# Interface Substitutions in a Minibinder Against a DUF1330 Domain-Containing Protein

The starting design was a 93-residue minibinder that laid its first and third helices against the target, a DUF1330 domain-containing protein from Pseudomonadota.

Target sequence: MIFFVDEKIEDYARFCEWFNTEAVSQLEALGGKVLVQGVNSEDEQNLRLVMELPDSETLERLVTDPEFTAARVSAGVHVDTTVLTVLKD

Starting design: LLELINIGLKLAGSSGLNLELMKKDARRFRSLVFEEGVSSEMARRIGETVLRALEVFIERTTDPKDKEKLIEIYKFNIDFFAELIREVEELEN

Folding the sequences together gives this model.
Amino acid sequence: MIFFVDEKIEDYARFCEWFNTEAVSQLEALGGKVLVQGVNSEDEQNLRLVMELPDSETLERLVTDPEFTAARVSAGVHVDTTVLTVLKD
Amino acid sequence: LLELINIGLKLAGSSGLNLELMKKDARRFRSLVFEEGVSSEMARRIGETVLRALEVFIERTTDPKDKEKLIEIYKFNIDFFAELIREVEELEN
Repeated sequence: MIFFVDEKIEDYARFCEWFNTEAVSQLEALGGKVLVQGVNSEDEQNLRLVMELPDSETLERLVTDPEFTAARVSAGVHVDTTVLTVLKD
Repeated sequence: LLELINIGLKLAGSSGLNLELMKKDARRFRSLVFEEGVSSEMARRIGETVLRALEVFIERTTDPKDKEKLIEIYKFNIDFFAELIREVEELEN
């Protein structure tokens, strides 16, 4: 399944340091991958991700994992701005 | 369930350091838990995620006024999730 993430981040370089190492590794261990990674060219604090995971249960467990969420906060993600959208099909 | 998770993330981010918005988001979260028949296990996982995220926010915050607001929001969420989980568990039994 494919899902879209829209969220505010404090700094893209800082986000990438965490994301490109630790988060990508966790996604790949779950059978997932990153399809698109970038920021709004007119607002580089607006992160846009498109990612793939095997199923909705895997997505639910990842985004409700306390340590994963704490790592996102530490990496500068404003988690109250996160909008997760699952793409049908 | 995705809408529930998106609201949980609002709580986890302190609803913009706004206790009244936090209470509104919490009421909406509660309503969805009962409307969708969310398990006590899932409510517990989301609650743990919310509290853990708020703990990181408290640790990272240096402004004493903002830190005090975050601690108040944190305590609210402790009570909110403890009561919500208890209510859901009673329905399961």

On helix 1, the binder's Leu2 and Asn6 met the target strand running from Leu84 to Val86, while Ile5 rested on the target's Val63 and Thr64. Helix 3 followed a largely helical stretch of the target, using binder residues Arg45, Thr49, Arg52 and Val56. All structures, and all gains, losses or ties in binding, were computed rather than measured.

## 1. Ile46 to Tyr and Arg60 to Gln

The first mutant changed the binder's Ile46, which grazed the target's Thr64, to Tyr, and Arg60, salt-bridged to the target's Glu10, to Gln. According to the model, the pair likely diminished binding, so the starting design remained the running best. The mutant could not be placed reliably on the target, and neither substitution could be blamed alone.

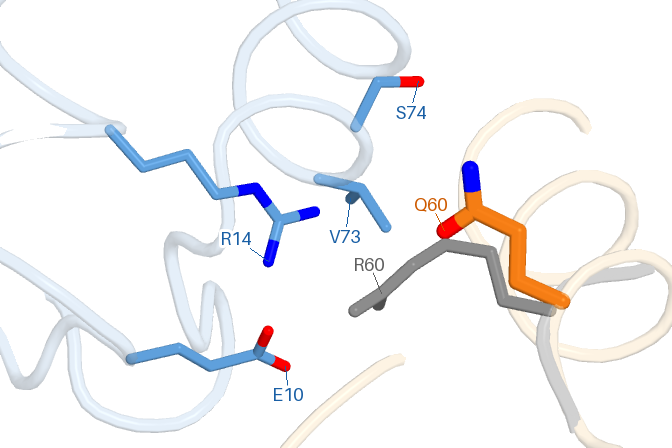
Arg60 (gray) to Gln (orange), overlaid on the earlier pose, with target residues Glu10, Arg14, Val73 and Ser74 in blue. In every panel, a dashed line is a polar contact in that particular model; the text counts only contacts that most of the models share.

## 2. Lys10 to Asn and Gly16 to Met

Binder Lys10, which brushed the target's Val79 and Asp80, became Asn, and Gly16, whose backbone hydrogen-bonded to that aspartate, became Met. The binder ended up with worse predicted binding and no dependable pose. The loop may have needed glycine's conformational freedom, although that substitution was not tested alone.

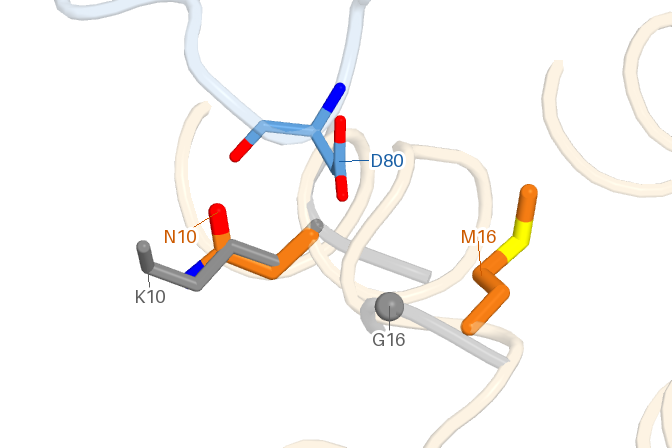
Lys10 to Asn and Gly16 to Met, overlaid on the earlier pose beside target Asp80.

## 3. Leu9 to Gln and Phe57 to Ser

Binder Leu9, seated against the target's Val79 and Thr82, became Gln, while Phe57, which scarcely reached the target's Val73, became Ser. Versus the running best, this mutant was predicted to be by far the stronger binder, and both substitutions were carried forward. Gln9 still met the target's Thr82 and hydrogen-bonded to its Arg72, Ser57 remained peripheral, and binder Ser15 gained a hydrogen bond to target Asp80. An amide plausibly suited this partly polar site better than leucine, though the credit could not be divided between the substitutions.

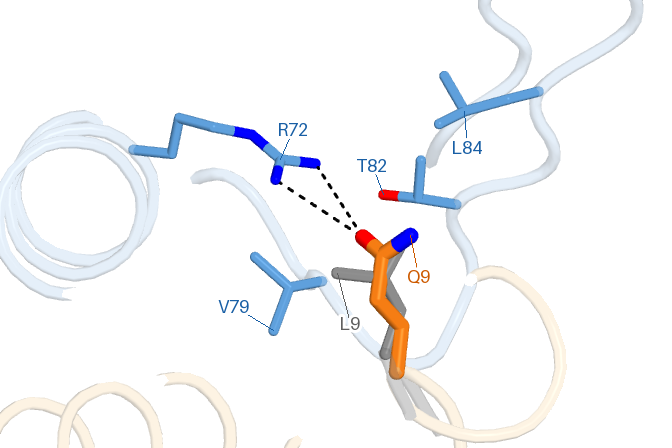
Leu9 to Gln among target residues Arg72, Val79, Thr82 and Leu84.

## 4. Gln9 to Val

Binder Gln9, partner to the target's Arg72 and Thr82, was changed to Val. The mutant was expected to bind much less avidly than the running best. Valine retained the Thr82 contact but not the hydrogen bond, and binder Ile5 lost contact with target Glu60 and Thr64. A short, branched hydrocarbon apparently lacked the reach and polarity this site favored.

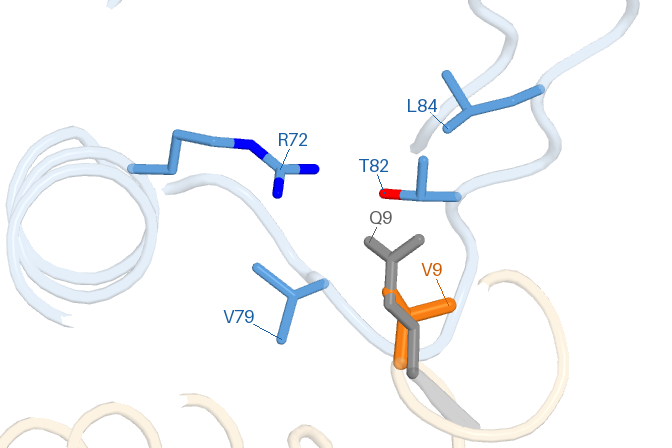
Gln9 to Val, with target Arg72, Val79, Thr82 and Leu84.

## 5. Met42 to Gln

Binder Met42, only lightly touching target Thr64, was replaced by Gln. Relative to the running best, the substitution seemed to disfavor complex formation in the model, even though Gln42 hydrogen-bonded to target Glu60. That bond may not have repaid the cost of stripping water from two polar groups.

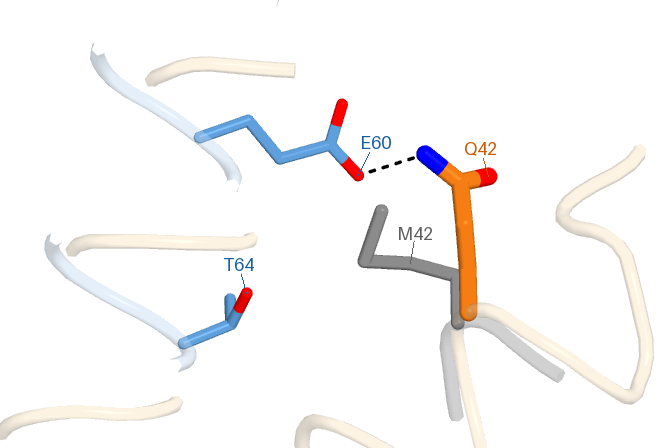
Met42 to Gln near target Glu60 and Thr64.

## 6. Ile46 to Val

Ile46 to Val shortened a binder side chain at the fringe of target Thr64. For this mutant, the modelled interface bound about as well as before, and Ile46 was retained. Valine made the same marginal contact, suggesting that the extra carbon had contributed little.

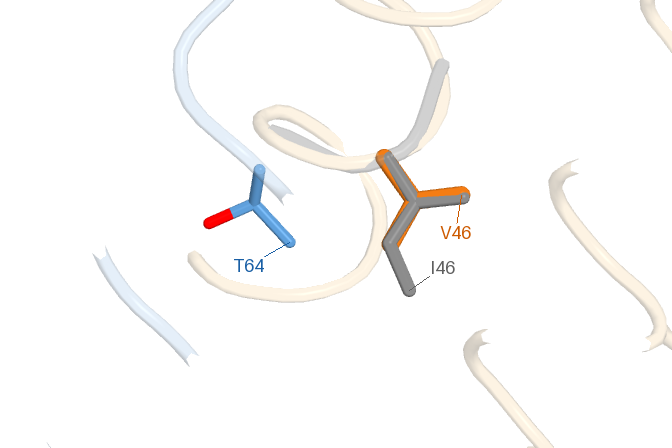
Ile46 to Val beside target Thr64.

## 7. Arg52 to Tyr

Binder Arg52, which lay against the target's Pro66 and formed a salt bridge with its Glu67, became Tyr. By the model's account, this likely weakened binding greatly. Tyrosine preserved the proline contact but lost the salt bridge; elsewhere, binder Gln9 gained a hydrogen bond to target Thr82, and binder Asn6 left target Val83. Packing alone probably could not replace the charge pairing.

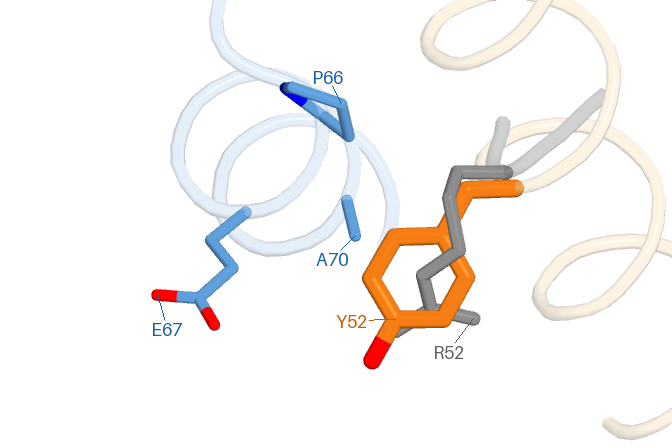
Arg52 to Tyr, with target Pro66, Glu67 and Ala70.

## 8. Thr49 to Leu

Binder Thr49, nestled among the target's Thr64, Asp65, Pro66 and Thr69, became Leu. The binder came out binding worse in the prediction. Leu49 no longer touched Asp65, and the binder's Ile5, Asn6 and Ser15 also lost contacts, suggesting that the larger side chain disturbed the overall seating.

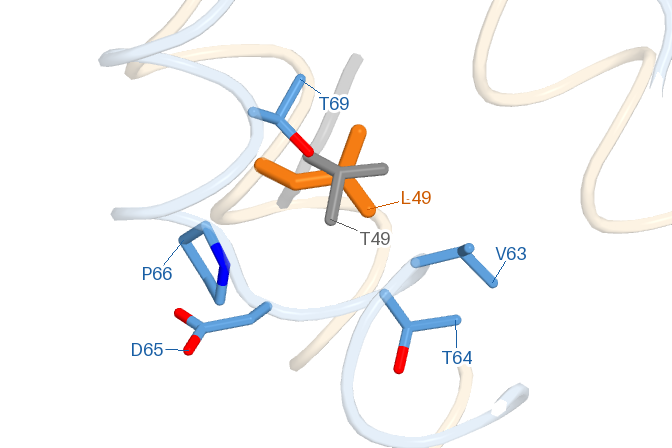
Thr49 to Leu among target Val63, Thr64, Asp65, Pro66 and Thr69.

## 9. Gln9 to Lys and Arg52 to Met

Gln9 to Lys and Arg52 to Met replaced the binder's partners for target Arg72 and Glu67, respectively. Against the running best, this mutant was computed to be much the weaker binder. No trustworthy pose emerged, but placing a positive charge near Arg72 and removing one from beside Glu67 could both have been costly.

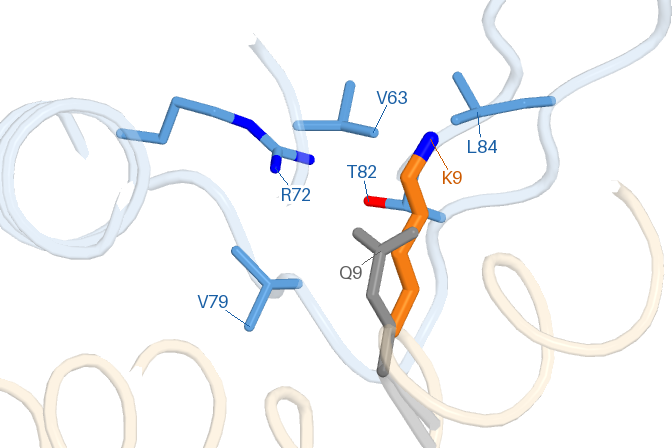
Gln9 to Lys, overlaid on the earlier pose near target Val63, Arg72, Val79, Thr82 and Leu84.

## 10. Asn6 to Ser

Binder Asn6, which touched target Val83 and Leu84 and hydrogen-bonded to the latter's backbone, became Ser. The mutant was expected to bind about as avidly as the running best and was not adopted. Ser6 only skimmed target Thr82, binder Leu2 shifted toward target Leu59, and binder Gln9 lost its bond to target Arg72. New packing, including binder Glu48 on target Pro66, may have compensated.

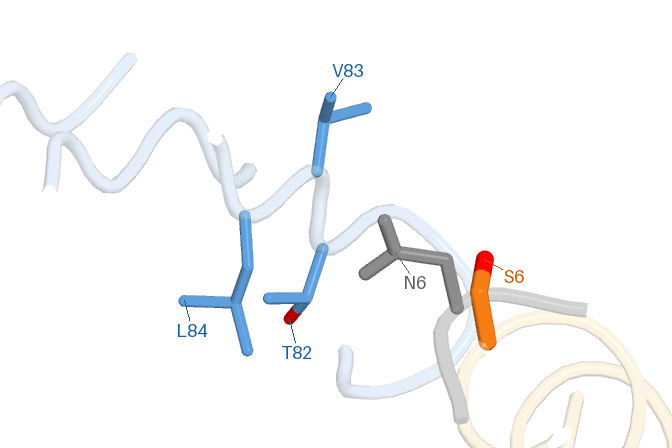
Asn6 to Ser alongside target Thr82, Val83 and Leu84.

## 11. Leu2 to Phe and Ser14 to Thr

Binder Leu2, resting on target Leu84 and Thr85, became Phe, and Ser14, hydrogen-bonded to target Asp80, became Thr. The pair seemed to leave predicted complex formation essentially unaffected, and the running best stood. Phe2 reached the target's Ser56, Leu59, Glu60, Leu84 and Val86, while Thr14 preserved the Asp80 bonds. The broader packing was perhaps offset by losses at binder Ile5 and Gln9.

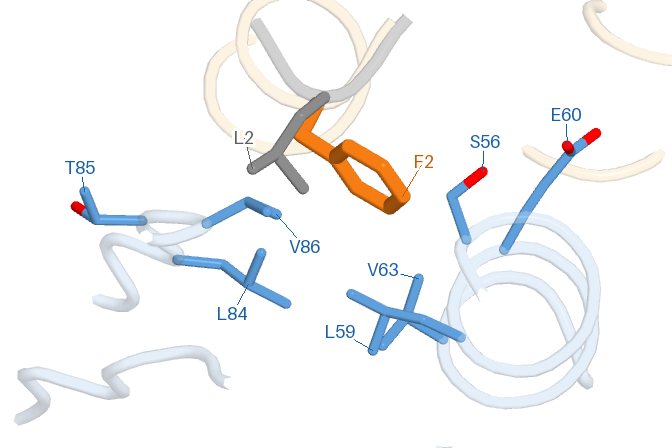
Leu2 to Phe, with target residues including Ser56, Leu59, Glu60, Leu84 and Val86.

## 12. Lys10 to Asn and Ser14 to Asn

Binder Lys10, at the edge of target Asp80, and Ser14, bonded to it through backbone and side chain, both became Asn. For this mutant, the computed interface bound worse. Asn10 stayed marginal, Asn14 kept only the backbone bond, and binder Gln9 disengaged from target Arg72 and Thr82. Position 14 may prefer a hydroxyl, although Lys10 to Asn, also present in mutant 2, could have been responsible.

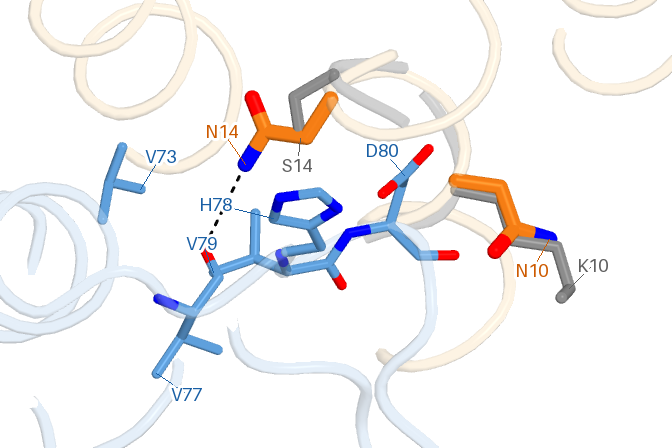
Ser14 to Asn and Lys10 to Asn near target Val73 and Val77 through Asp80.

## 13. Ile46 to Tyr

Binder Ile46, still in only glancing contact with target Thr64, was changed to Tyr. The model indicated that this likely enhanced binding greatly, and the mutant became the running best. Tyr46 lay against target Glu60 and Thr64 and hydrogen-bonded to the glutamate, apparently spanning a gap that isoleucine and valine could not. The binder's Leu1, Ile5 and Gln9 found new contacts, although Ser15 released target Asp80. The same substitution had appeared in mutant 1, where the accompanying Arg60 to Gln or the earlier background presumably masked its benefit.

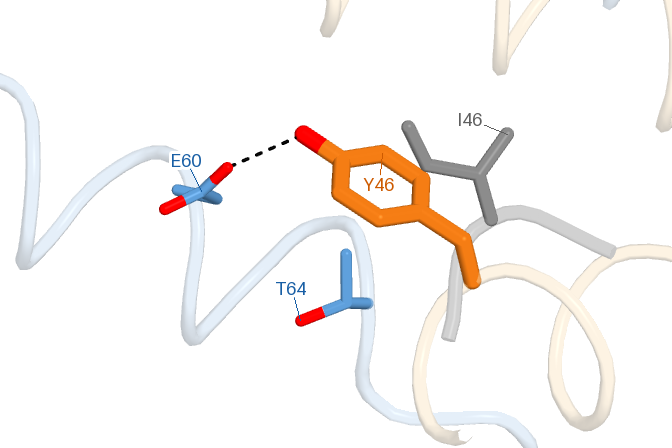
Ile46 to Tyr beside target Glu60 and Thr64.

## 14. Ile5 to Thr and Gln9 to Trp

Binder Ile5, against target Leu59, Glu60 and Val63, became Thr, and Gln9, engaging target Arg72, Val79 and Thr82, became Trp. The binder ended up with far worse predicted binding. Thr5 retained only Val63; Trp9 touched the target's Val63, Arg72, Thr82 and Leu84 without hydrogen bonding; and binder Tyr46 lost hold of target Glu60. Reduced hydrophobic packing at position 5, excess bulk at position 9, or both may have shifted the binder.

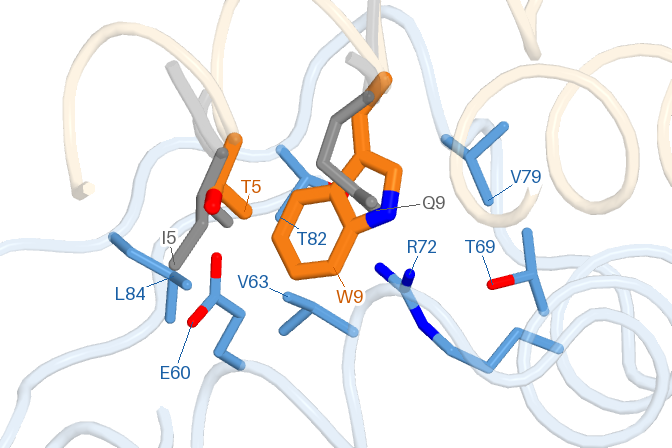
Gln9 to Trp and Ile5 to Thr, with target residues including Glu60, Val63, Arg72 and Thr82.

## 15. Leu1 to Met and Leu4 to Glu

Binder Leu1, lying on target Ser56 and Glu60, became Met, and Leu4, just within reach of that glutamate, became Glu. Compared with the running best, the mutant was modelled as a far weaker binder, and its placement was uncertain. Repulsion between binder Glu4 and target Glu60 was a plausible cause, but was not isolated.

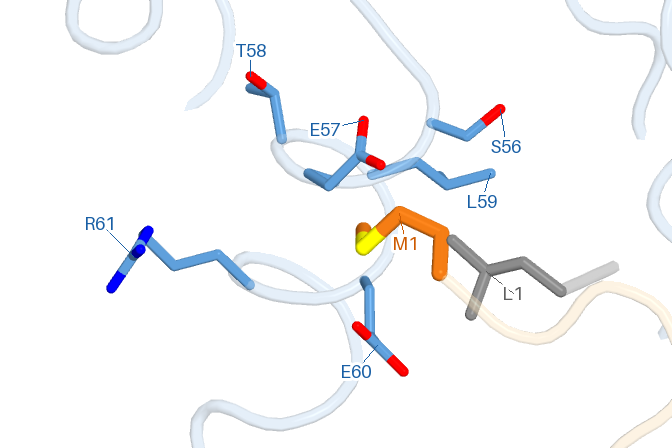
Leu1 to Met, overlaid on the earlier pose beside target Ser56 through Arg61.

## 16. Leu4 to Ile and Arg60 to Met

Binder Leu4, bordering target Glu60, became Ile, and Arg60, which engaged the target's Glu10 and Ser74 but sat near its Arg14, became Met. The mutant was expected to bind much as the running best did and was not carried forward. Ile4 remained peripheral, while Met60 rested on target Val73 and Ser74. Nonpolar contact and relief of repulsion from Arg14 may have balanced the lost salt bridge and hydrogen bond.

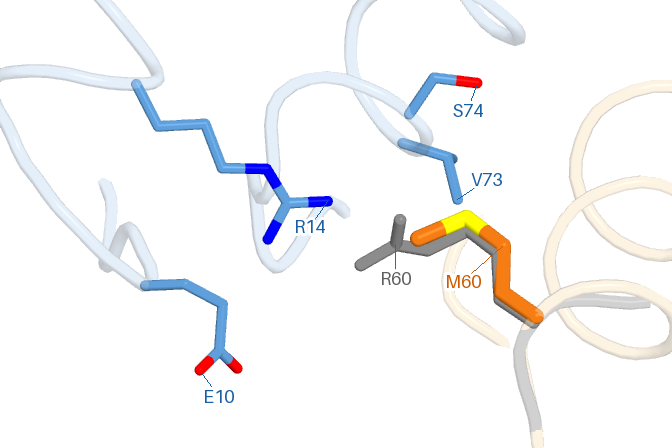
Arg60 to Met, with target Glu10, Arg14, Val73 and Ser74.

## The final design and the target's preferences

Mutant 13 ranked best overall. It carried Leu9 to Gln, Ile46 to Tyr and Phe57 to Ser, and was predicted to bind far better than the start, through a confidently modelled interface.

Final design: LLELINIGQKLAGSSGLNLELMKKDARRFRSLVFEEGVSSEMARRYGETVLRALEVSIERTTDPKDKEKLIEIYKFNIDFFAELIREVEELEN

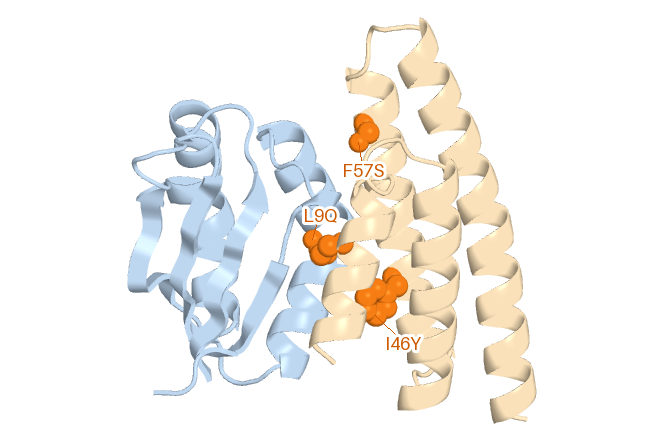
The final complex, with the target pale blue, the binder pale orange and side chains differing from the start as orange spheres.

Along binder helix 1, the predictions favored hydrophobic residues at positions 2 and 5 and a neutral amide at position 9, facing target Arg72, although that hydrogen bond was not indispensable. Along helix 3, they favored tyrosine at 46 to reach target Glu60, compact threonine at 49, and arginine at 52 opposite target Glu67. Binder Arg45 and Val56 also carried contacts but were never varied, while positions 6 and 60 tolerated serine and methionine, respectively.

The predictions disfavored valine at binder position 9, glutamine at 42, leucine at 49 and loss of charge at 52. Paired substitutions argued more tentatively against acidity at 4, threonine at 5, lysine or tryptophan at 9, asparagine at 10 or 14, and replacing Gly16. An added hydrogen bond was not sufficient in itself: Gln42 and Tyr46 both bonded to target Glu60, yet only the tyrosine, which also supplied packing, improved predicted binding.